Researcher: The site on this target, isoform 2 of mammalian AFG2-interacting ribosome maturation factor, is a helical surface where leucines lie among charged and polar side chains. How does a binder cover the greasy parts without stranding polar groups away from water? Ours is a 64-residue minibinder with two helices.

The target sequence: MAHDQPLLVVQEALRKCFPVVEEQQNLWQSTLQDCSPLLSSLSNLAEQLQAAQSLRFEDVPALRPFPDLQERLRRKQLEAGDVVLDKLAERLATLLKVRNTINSHVEQVFQAYEQHAAVLDIDTVLRPSVVSPSVADMLEWLQDIDRHYGGSYPSSAS

The starting binder: MIKSSKKIKKFIEKIYDALAPKVVKIKKMLKDIDDDDDDDDDKKFLKRMFRILTDFLELLKNII

The predicted pose of the binder on its target:
Amino acid sequence: MAHDQPLLVVQEALRKCFPVVEEQQNLWQSTLQDCSPLLSSLSNLAEQLQAAQSLRFEDVPALRPFPDLQERLRRKQLEAGDVVLDKLAERLATLLKVRNTINSHVEQVFQAYEQHAAVLDIDTVLRPSVVSPSVADMLEWLQDIDRHYGGSYPSSAS
Amino acid sequence: MIKSSKKIKKFIEKIYDALAPKVVKIKKMLKDIDDDDDDDDDKKFLKRMFRILTDFLELLKNII
């Protein structure tokens, strides 16, 4: 048991990381799902603006008594569109924060492992228990998740 | 975990495919707008939409 403290440090880092990663994956998915209606609203607004632009000069007899009505409607549409853009920008910021949070927590686990790698027995790292995967399995899983979100474990740290 | 990753990637590809042609359309609309009025509210809105949607596409592209 000469190396129990380094293994416990790595196991504790893993134990803290997985719940965070799972929560962040759920947040990512729900945030991305929320973007679909926002994107549809923006597409519809862009089409409305293009149509209104082609009618901007018309002498439509029914609208002639109301010369500022079309402009007021257009500005109201743009104001509504800006609200949608604000919401979408917030969603984008959340997605970026999720990626950064996953990357940071995964990196902390690998830093803890690398700090103790010289004293950790490779058989211990590869050995699963009856109730849990090996340390190596859990590290590989975290690396796959981090890579999926566009992150990478720094390979130059060797 | 592999099933979760594949499901997320398929969902992201669906969003990317729906969004990419819209960004191209907005870029064309920006080219058609007169450049002599940078305070044009339509132009300001379309520029902001183009920037935000382009950042969104880039994020999704890095995952796909």

Modeller: Every structure and binding effect here is computed, so even the plausible ones are predictions and not measurements. Each candidate is compared with the parent, the best design so far. Mutated residues are always the binder's, and the partners they touch are the target's.

Researcher: Take isoleucine 12 to leucine with phenylalanine 45 to valine. Ile12, on the first helix, touches Trp28 and Leu32. Phe45, on the second, sits among Leu45, Leu49, Leu78, Gly81, Asp82 and Leu85.

Modeller: That candidate ranks worse and has no reliable pose. Valine probably underfills the ring's pocket, though either mutation could be responsible.

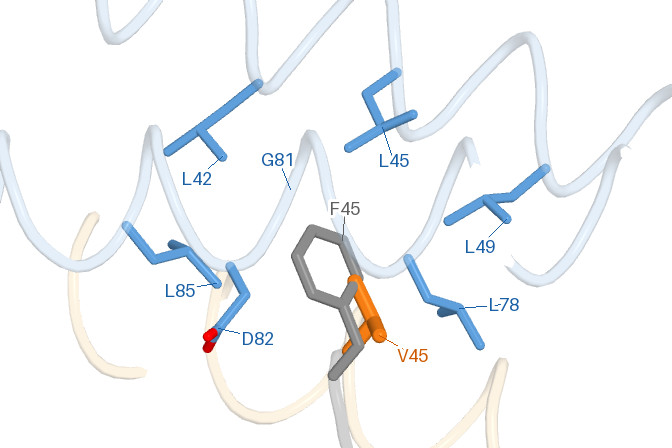
Phenylalanine 45 to valine near target Leu45, Leu49, Leu78 and Leu85, with the old side chain gray, the new one orange and target residues blue. Throughout, dashed lines are the polar contacts of just the one model drawn; some don't hold up in repeat predictions, and the text doesn't count them.

Researcher: What about phenylalanine 45 to tyrosine alone, in that same pocket?

Modeller: Predicted affinity decreases, and the binder's placement becomes uncertain. Tyrosine adds only a hydroxyl, so I infer that this leucine-lined pocket lacks either room or a hydrogen-bond partner for it.

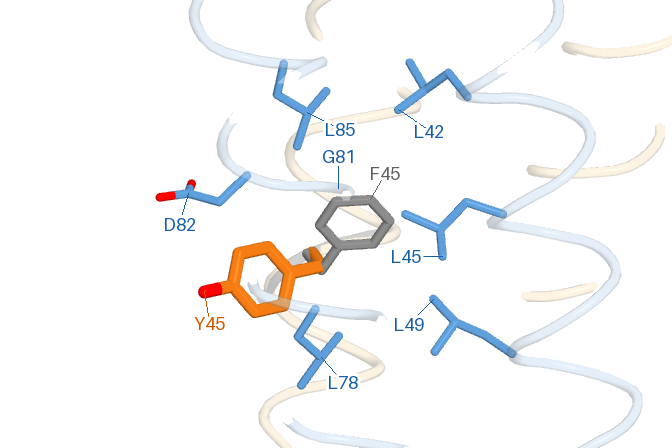
Phenylalanine 45 to tyrosine, with target Leu45, Leu78, Gly81 and Leu85.

Researcher: Near the binder's C-terminus, Ile63 rests against Trp28, His148 and Tyr149. How does isoleucine 63 to aspartate fare?

Modeller: It ranks about the same, so the parent stays. Aspartate keeps Trp28 and His148 but loses Tyr149. This end may be exposed enough to tolerate a charge.

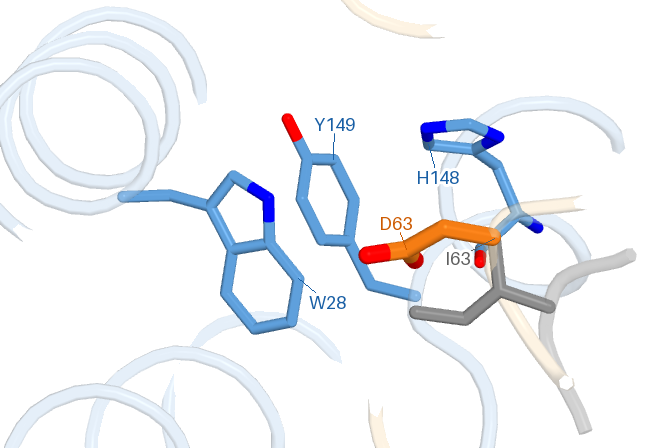
Isoleucine 63 to aspartate beside target Trp28, His148 and Tyr149.

Researcher: And isoleucine 52 to valine with leucine 53 to valine? On the second helix, Ile52 contacts Leu85 and Leu88, while Leu53 grazes Leu39, Leu42 and Leu88.

Modeller: The modelled interaction gets weaker, with no dependable pose. Both side chains shrink, which may loosen the packing, and valine is a poor helix former. Their shares can't be separated.

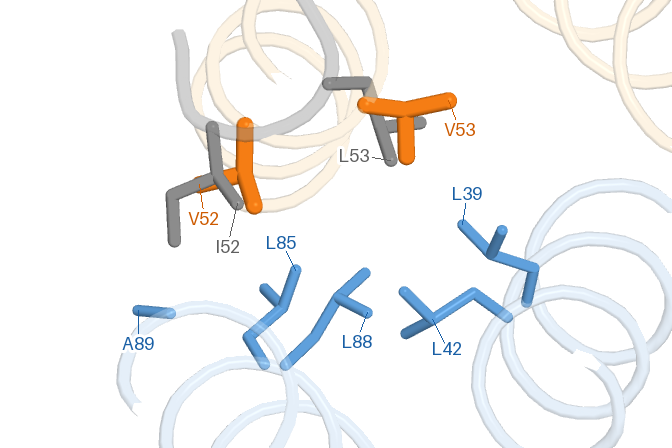
Isoleucine 52 to valine and leucine 53 to valine, with target Leu39, Leu42, Leu85 and Leu88.

Researcher: Consider lysine 25 to isoleucine with isoleucine 63 to tyrosine. Lys25, on the first helix, forms a salt bridge with Glu47, and Ile63 has its aromatic neighbours.

Modeller: The pair ranks better and becomes the parent. Ile25 gives up the bridge and just brushes Gln50, while Tyr63 lies against Trp28, His148 and Tyr149. A ring plausibly suits that aromatic cluster, but neither mutation can take the credit alone.

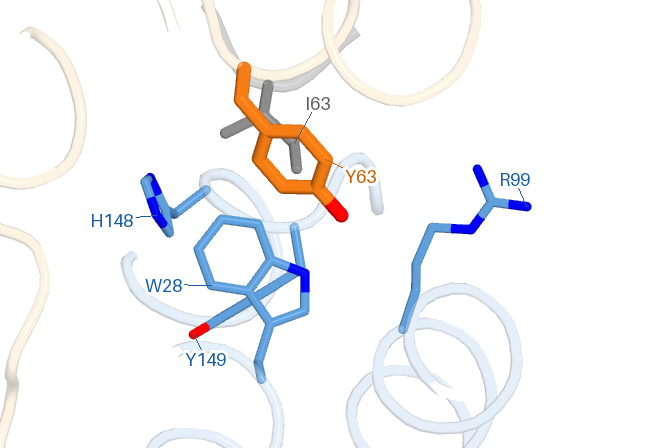
Isoleucine 63 to tyrosine among target Trp28, His148 and Tyr149.

Researcher: What of serine 4 to leucine with methionine 49 to tryptophan? Ser4, in the N-terminal loop, has no lasting partner. Met49, on the second helix, meets Leu42 and Leu85.

Modeller: Predicted affinity decreases sharply, and no convincing pose emerges. I suspect the rigid indole fits badly where a slender chain lay, although the loop mutation may contribute.

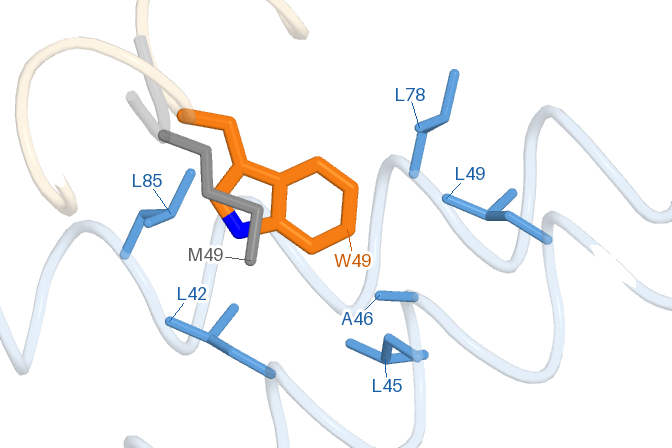
Methionine 49 to tryptophan, with target Leu42, Leu45 and Leu85.

Researcher: Then isoleucine 15 to valine with phenylalanine 45 to glutamine? Ile15, on the first helix, lightly touches Leu32 and Leu39, and Phe45 occupies its leucine pocket.

Modeller: This ranks far worse, again without a trustworthy pose. Burying an amide among leucines should be costly, and the other replacements for Phe45 also accompany losses. The effect of Val15 isn't isolated.

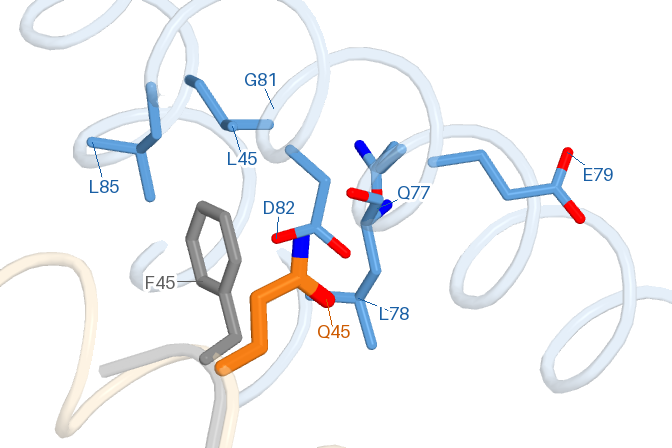
Phenylalanine 45 to glutamine, laid onto the parent's pose near target Leu45, Leu78 and Leu85.

Researcher: Asp32, late in the binder's first helix, makes no consistent target contact. What does aspartate 32 to lysine do?

Modeller: The modelled interaction gets stronger, and the mutation is carried forward. Lys32 only skims Gln53, but binder Met29 now reaches Gln53 too, and binder Phe56 gains Leu88. Lysine favors a helix more than aspartate and may ease repulsion with the binder's nearby run of aspartates, so the benefit could be indirect.

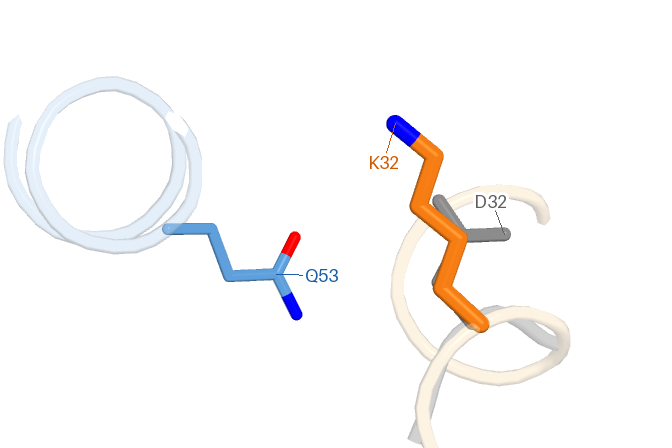
Aspartate 32 to lysine beside target Gln53.

Researcher: How about aspartate 42 to threonine with arginine 48 to leucine, both on the second helix? Asp42 pairs with Arg74. Arg48 bridges to Asp82 and Asp86 and leans on Leu85.

Modeller: The candidate ranks far worse. Thr42 makes only glancing contact with Gln53, Arg74 and Leu78, and Leu48 retains just Leu85. Elsewhere, binder Ile8 loses Gln29, Met29 loses Gln53 and Phe45 loses Asp82. The missing salt bridges are a likely cause, though this pair can't show which matter most.

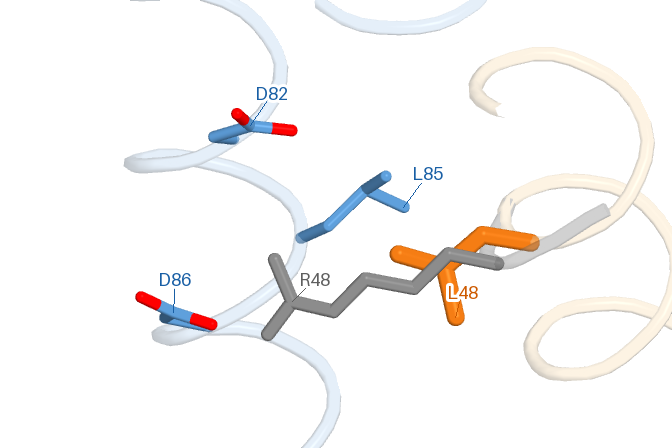
Arginine 48 to leucine, with target Asp82, Leu85 and Asp86.

Researcher: On the first helix, Lys22 lies against Ser43 and forms a salt bridge with Glu47. What follows from lysine 22 to isoleucine?

Modeller: Predicted affinity increases, making this the parent. Ile22 keeps Ser43 and drops the bridge. An exposed ion pair often earns little because water competes for both charges, and a compact nonpolar side chain may cover this spot better.

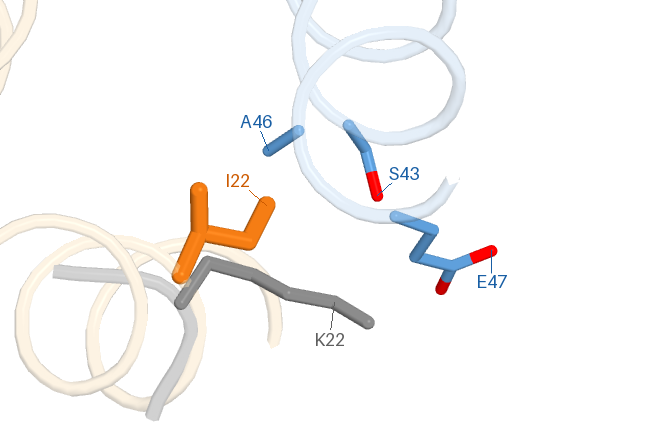
Lysine 22 to isoleucine near target Ser43, Ala46 and Glu47.

Researcher: Suppose isoleucine 52 to valine comes with leucine 53 to glutamine. Ile52 still touches Leu85 and Leu88, with Leu53 at the fringe of Leu39, Leu42 and Leu88.

Modeller: The modelled interaction gets much weaker, and the pose is unresolved. Glutamine probably brings unwelcome polarity to a greasy seam. Val52 appears in both pairs, however, so it could be responsible too.

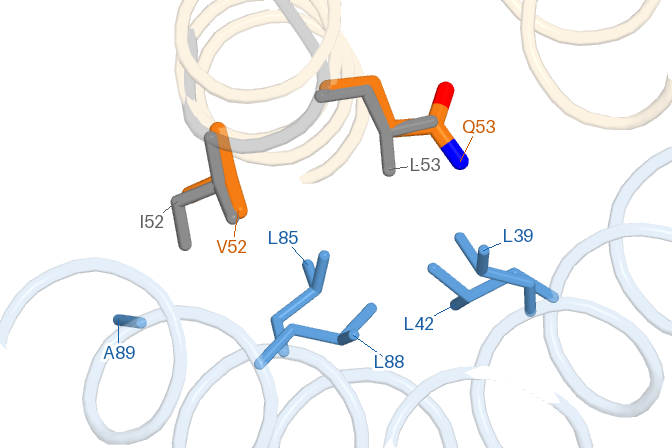
Isoleucine 52 to valine and leucine 53 to glutamine, with target Leu39, Leu42, Leu85 and Leu88.

Researcher: And methionine 49 to leucine by itself, where Met49 contacts Leu42 and Leu85?

Modeller: It ranks far worse, with no credible placement. Leucine is hydrophobic and similar in size, so shape seems to matter. Methionine's unbranched, flexible chain may fit where neither leucine nor tryptophan can.

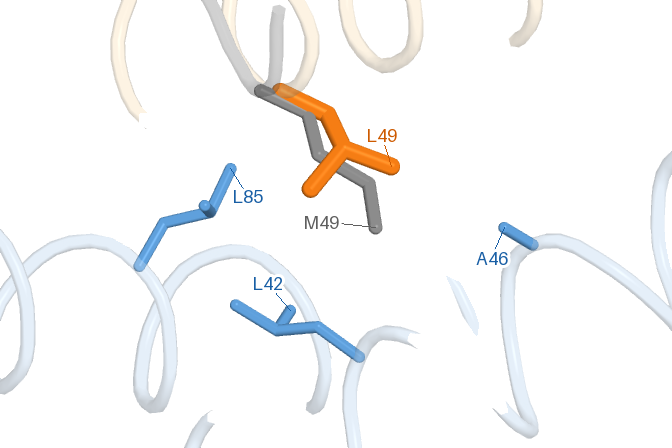
Methionine 49 to leucine, with target Leu42, Ala46 and Leu85.

Researcher: Met29, on the first helix, touches Leu49, Gln50 and Gln53, with a backbone hydrogen bond to Gln53. What happens with methionine 29 to threonine?

Modeller: Predicted affinity decreases. Thr29 hardly reaches Gln53, and binder Lys32 loses its packing there. Threonine is probably too short to span the gap.

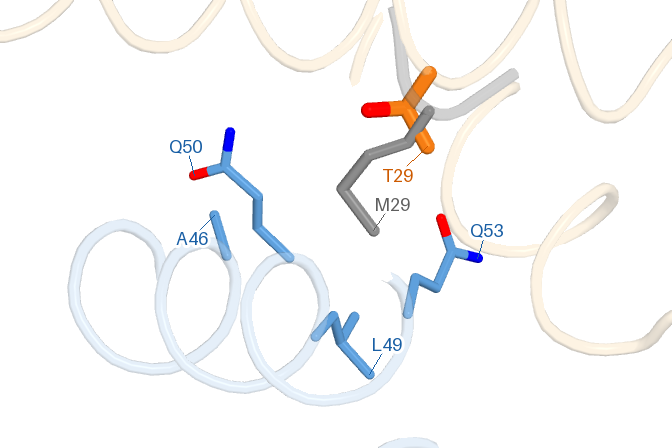
Methionine 29 to threonine near target Leu49, Gln50 and Gln53.

Researcher: What about arginine 48 to glutamate? Arg48 has its bridges to Asp82 and Asp86, its Leu85 contact and a hydrogen bond to the Asp82 backbone.

Modeller: The modelled interaction gets much weaker, leaving no reliable pose. Glutamate would face the aspartates with their own charge. Together with the leucine candidate, this suggests that the position needs a positive side chain.

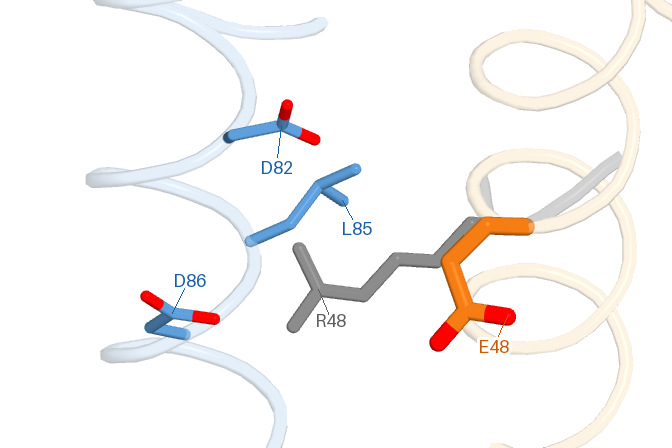
Arginine 48 to glutamate, laid onto the parent's pose beside target Asp82, Leu85 and Asp86.

Researcher: Further along that helix, Phe56 nestles against Cys35, Leu88, Leu92 and Leu95. How does phenylalanine 56 to tyrosine compare?

Modeller: Predicted affinity is essentially unchanged, and Phe56 stays. Tyrosine keeps those contacts and hydrogen-bonds to the backbone of Leu88 and Leu92, while binder Asp55 gains Leu92. The new bonds may merely repay the cost of taking the hydroxyl out of water.

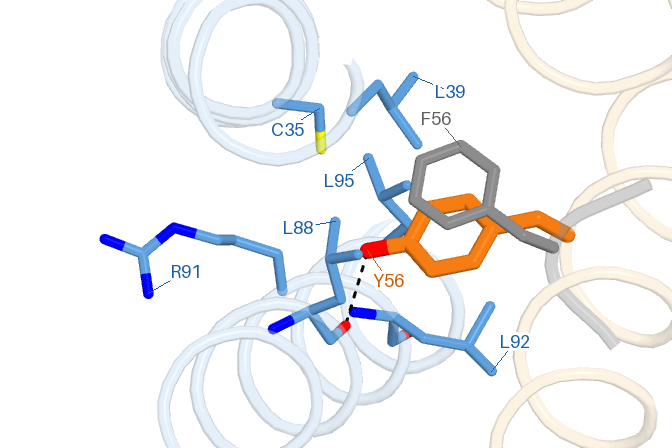
Phenylalanine 56 to tyrosine among target Cys35, Leu88, Leu92 and Leu95.

Researcher: Take isoleucine 8 to glutamate with aspartate 42 to phenylalanine. Ile8, early in the first helix, grazes Trp28 and Gln29, and Asp42 pairs with Arg74.

Modeller: This ranks better, and both mutations are kept. Glu8 hydrogen-bonds to Trp28, Gln29 and His148. Phe42 trades the salt bridge for packing against Leu49, Arg74 and Leu78, while binder Arg48 loses Leu85. Each new side chain seems suited to its surroundings, but either could drive the gain. The Arg74 bridge appears replaceable.

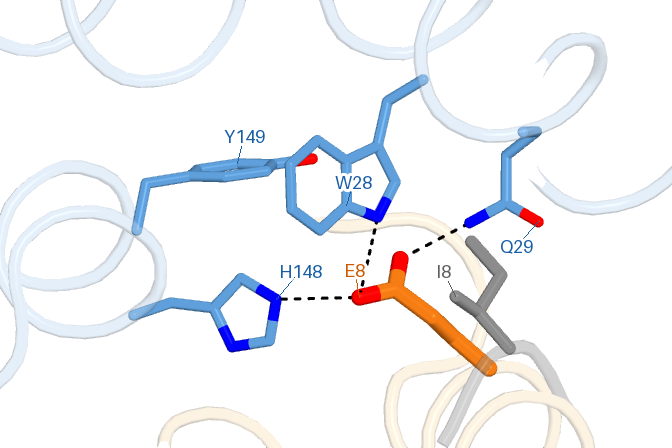
Isoleucine 8 to glutamate, with target Trp28, Gln29 and His148.

Researcher: And isoleucine 2 to leucine with methionine 29 to threonine? Ile2, in the N-terminal loop, touches Ile145. Met29 still holds Leu49, Gln50 and Gln53.

Modeller: The candidate ranks worse. Leu2 keeps Ile145, but Thr29 has no stable contact. Binder Arg48 regains Leu85, while Lys3 loses its hydrogen bond to Asn26, Ile15 loses Leu32 and Ile25 loses Ala46. Threonine is the likelier cause, since it also lowers the ranking alone.

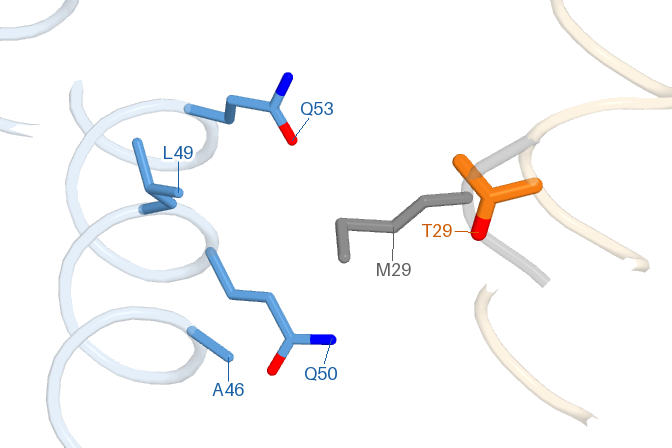
Methionine 29 to threonine, with target Ala46, Leu49, Gln50 and Gln53.

Researcher: Which design comes out best overall?

Modeller: The one carrying Glu8, Ile22, Ile25, Lys32, Phe42 and Tyr63. It ranks far better than the start, and its predicted interface is confident.

Its sequence: MIKSSKKEKKFIEKIYDALAPIVVIIKKMLKKIDDDDDDDDFKKFLKRMFRILTDFLELLKNYI

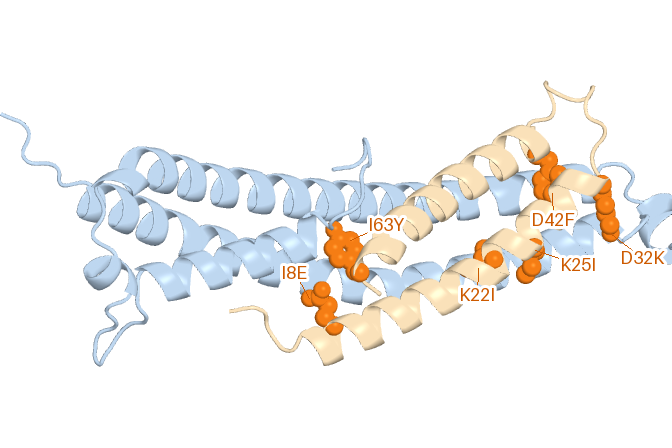
The whole final complex, with the target pale blue, the binder pale orange and side chains that differ from the start as orange spheres.

Researcher: So what does this target want from a binder?

Modeller: The predictions favor a closely fitted nonpolar core: phenylalanine at binder position 45, flexible methionine at 49, and probably full-sized aliphatic residues at 52 and 53. Position 56 accepts phenylalanine or tyrosine. Beside that core, they favor Arg48 facing the target's Asp82 and Asp86, and the long reach of Met29.

Toward the edges, isoleucine at 22 and lysine at 32 each improve the ranking alone. Support for hydrogen-bonding Glu8, aromatic Phe42 and Tyr63, and nonpolar Ile25 comes only from pairs. The predictions argue against polar groups at 45, branching or bulk at 49, a short side chain at 29 and negative charge at 48. They also caution against preserving every salt bridge, since those to the target's Glu47 and Arg74 disappear as predicted affinity increases.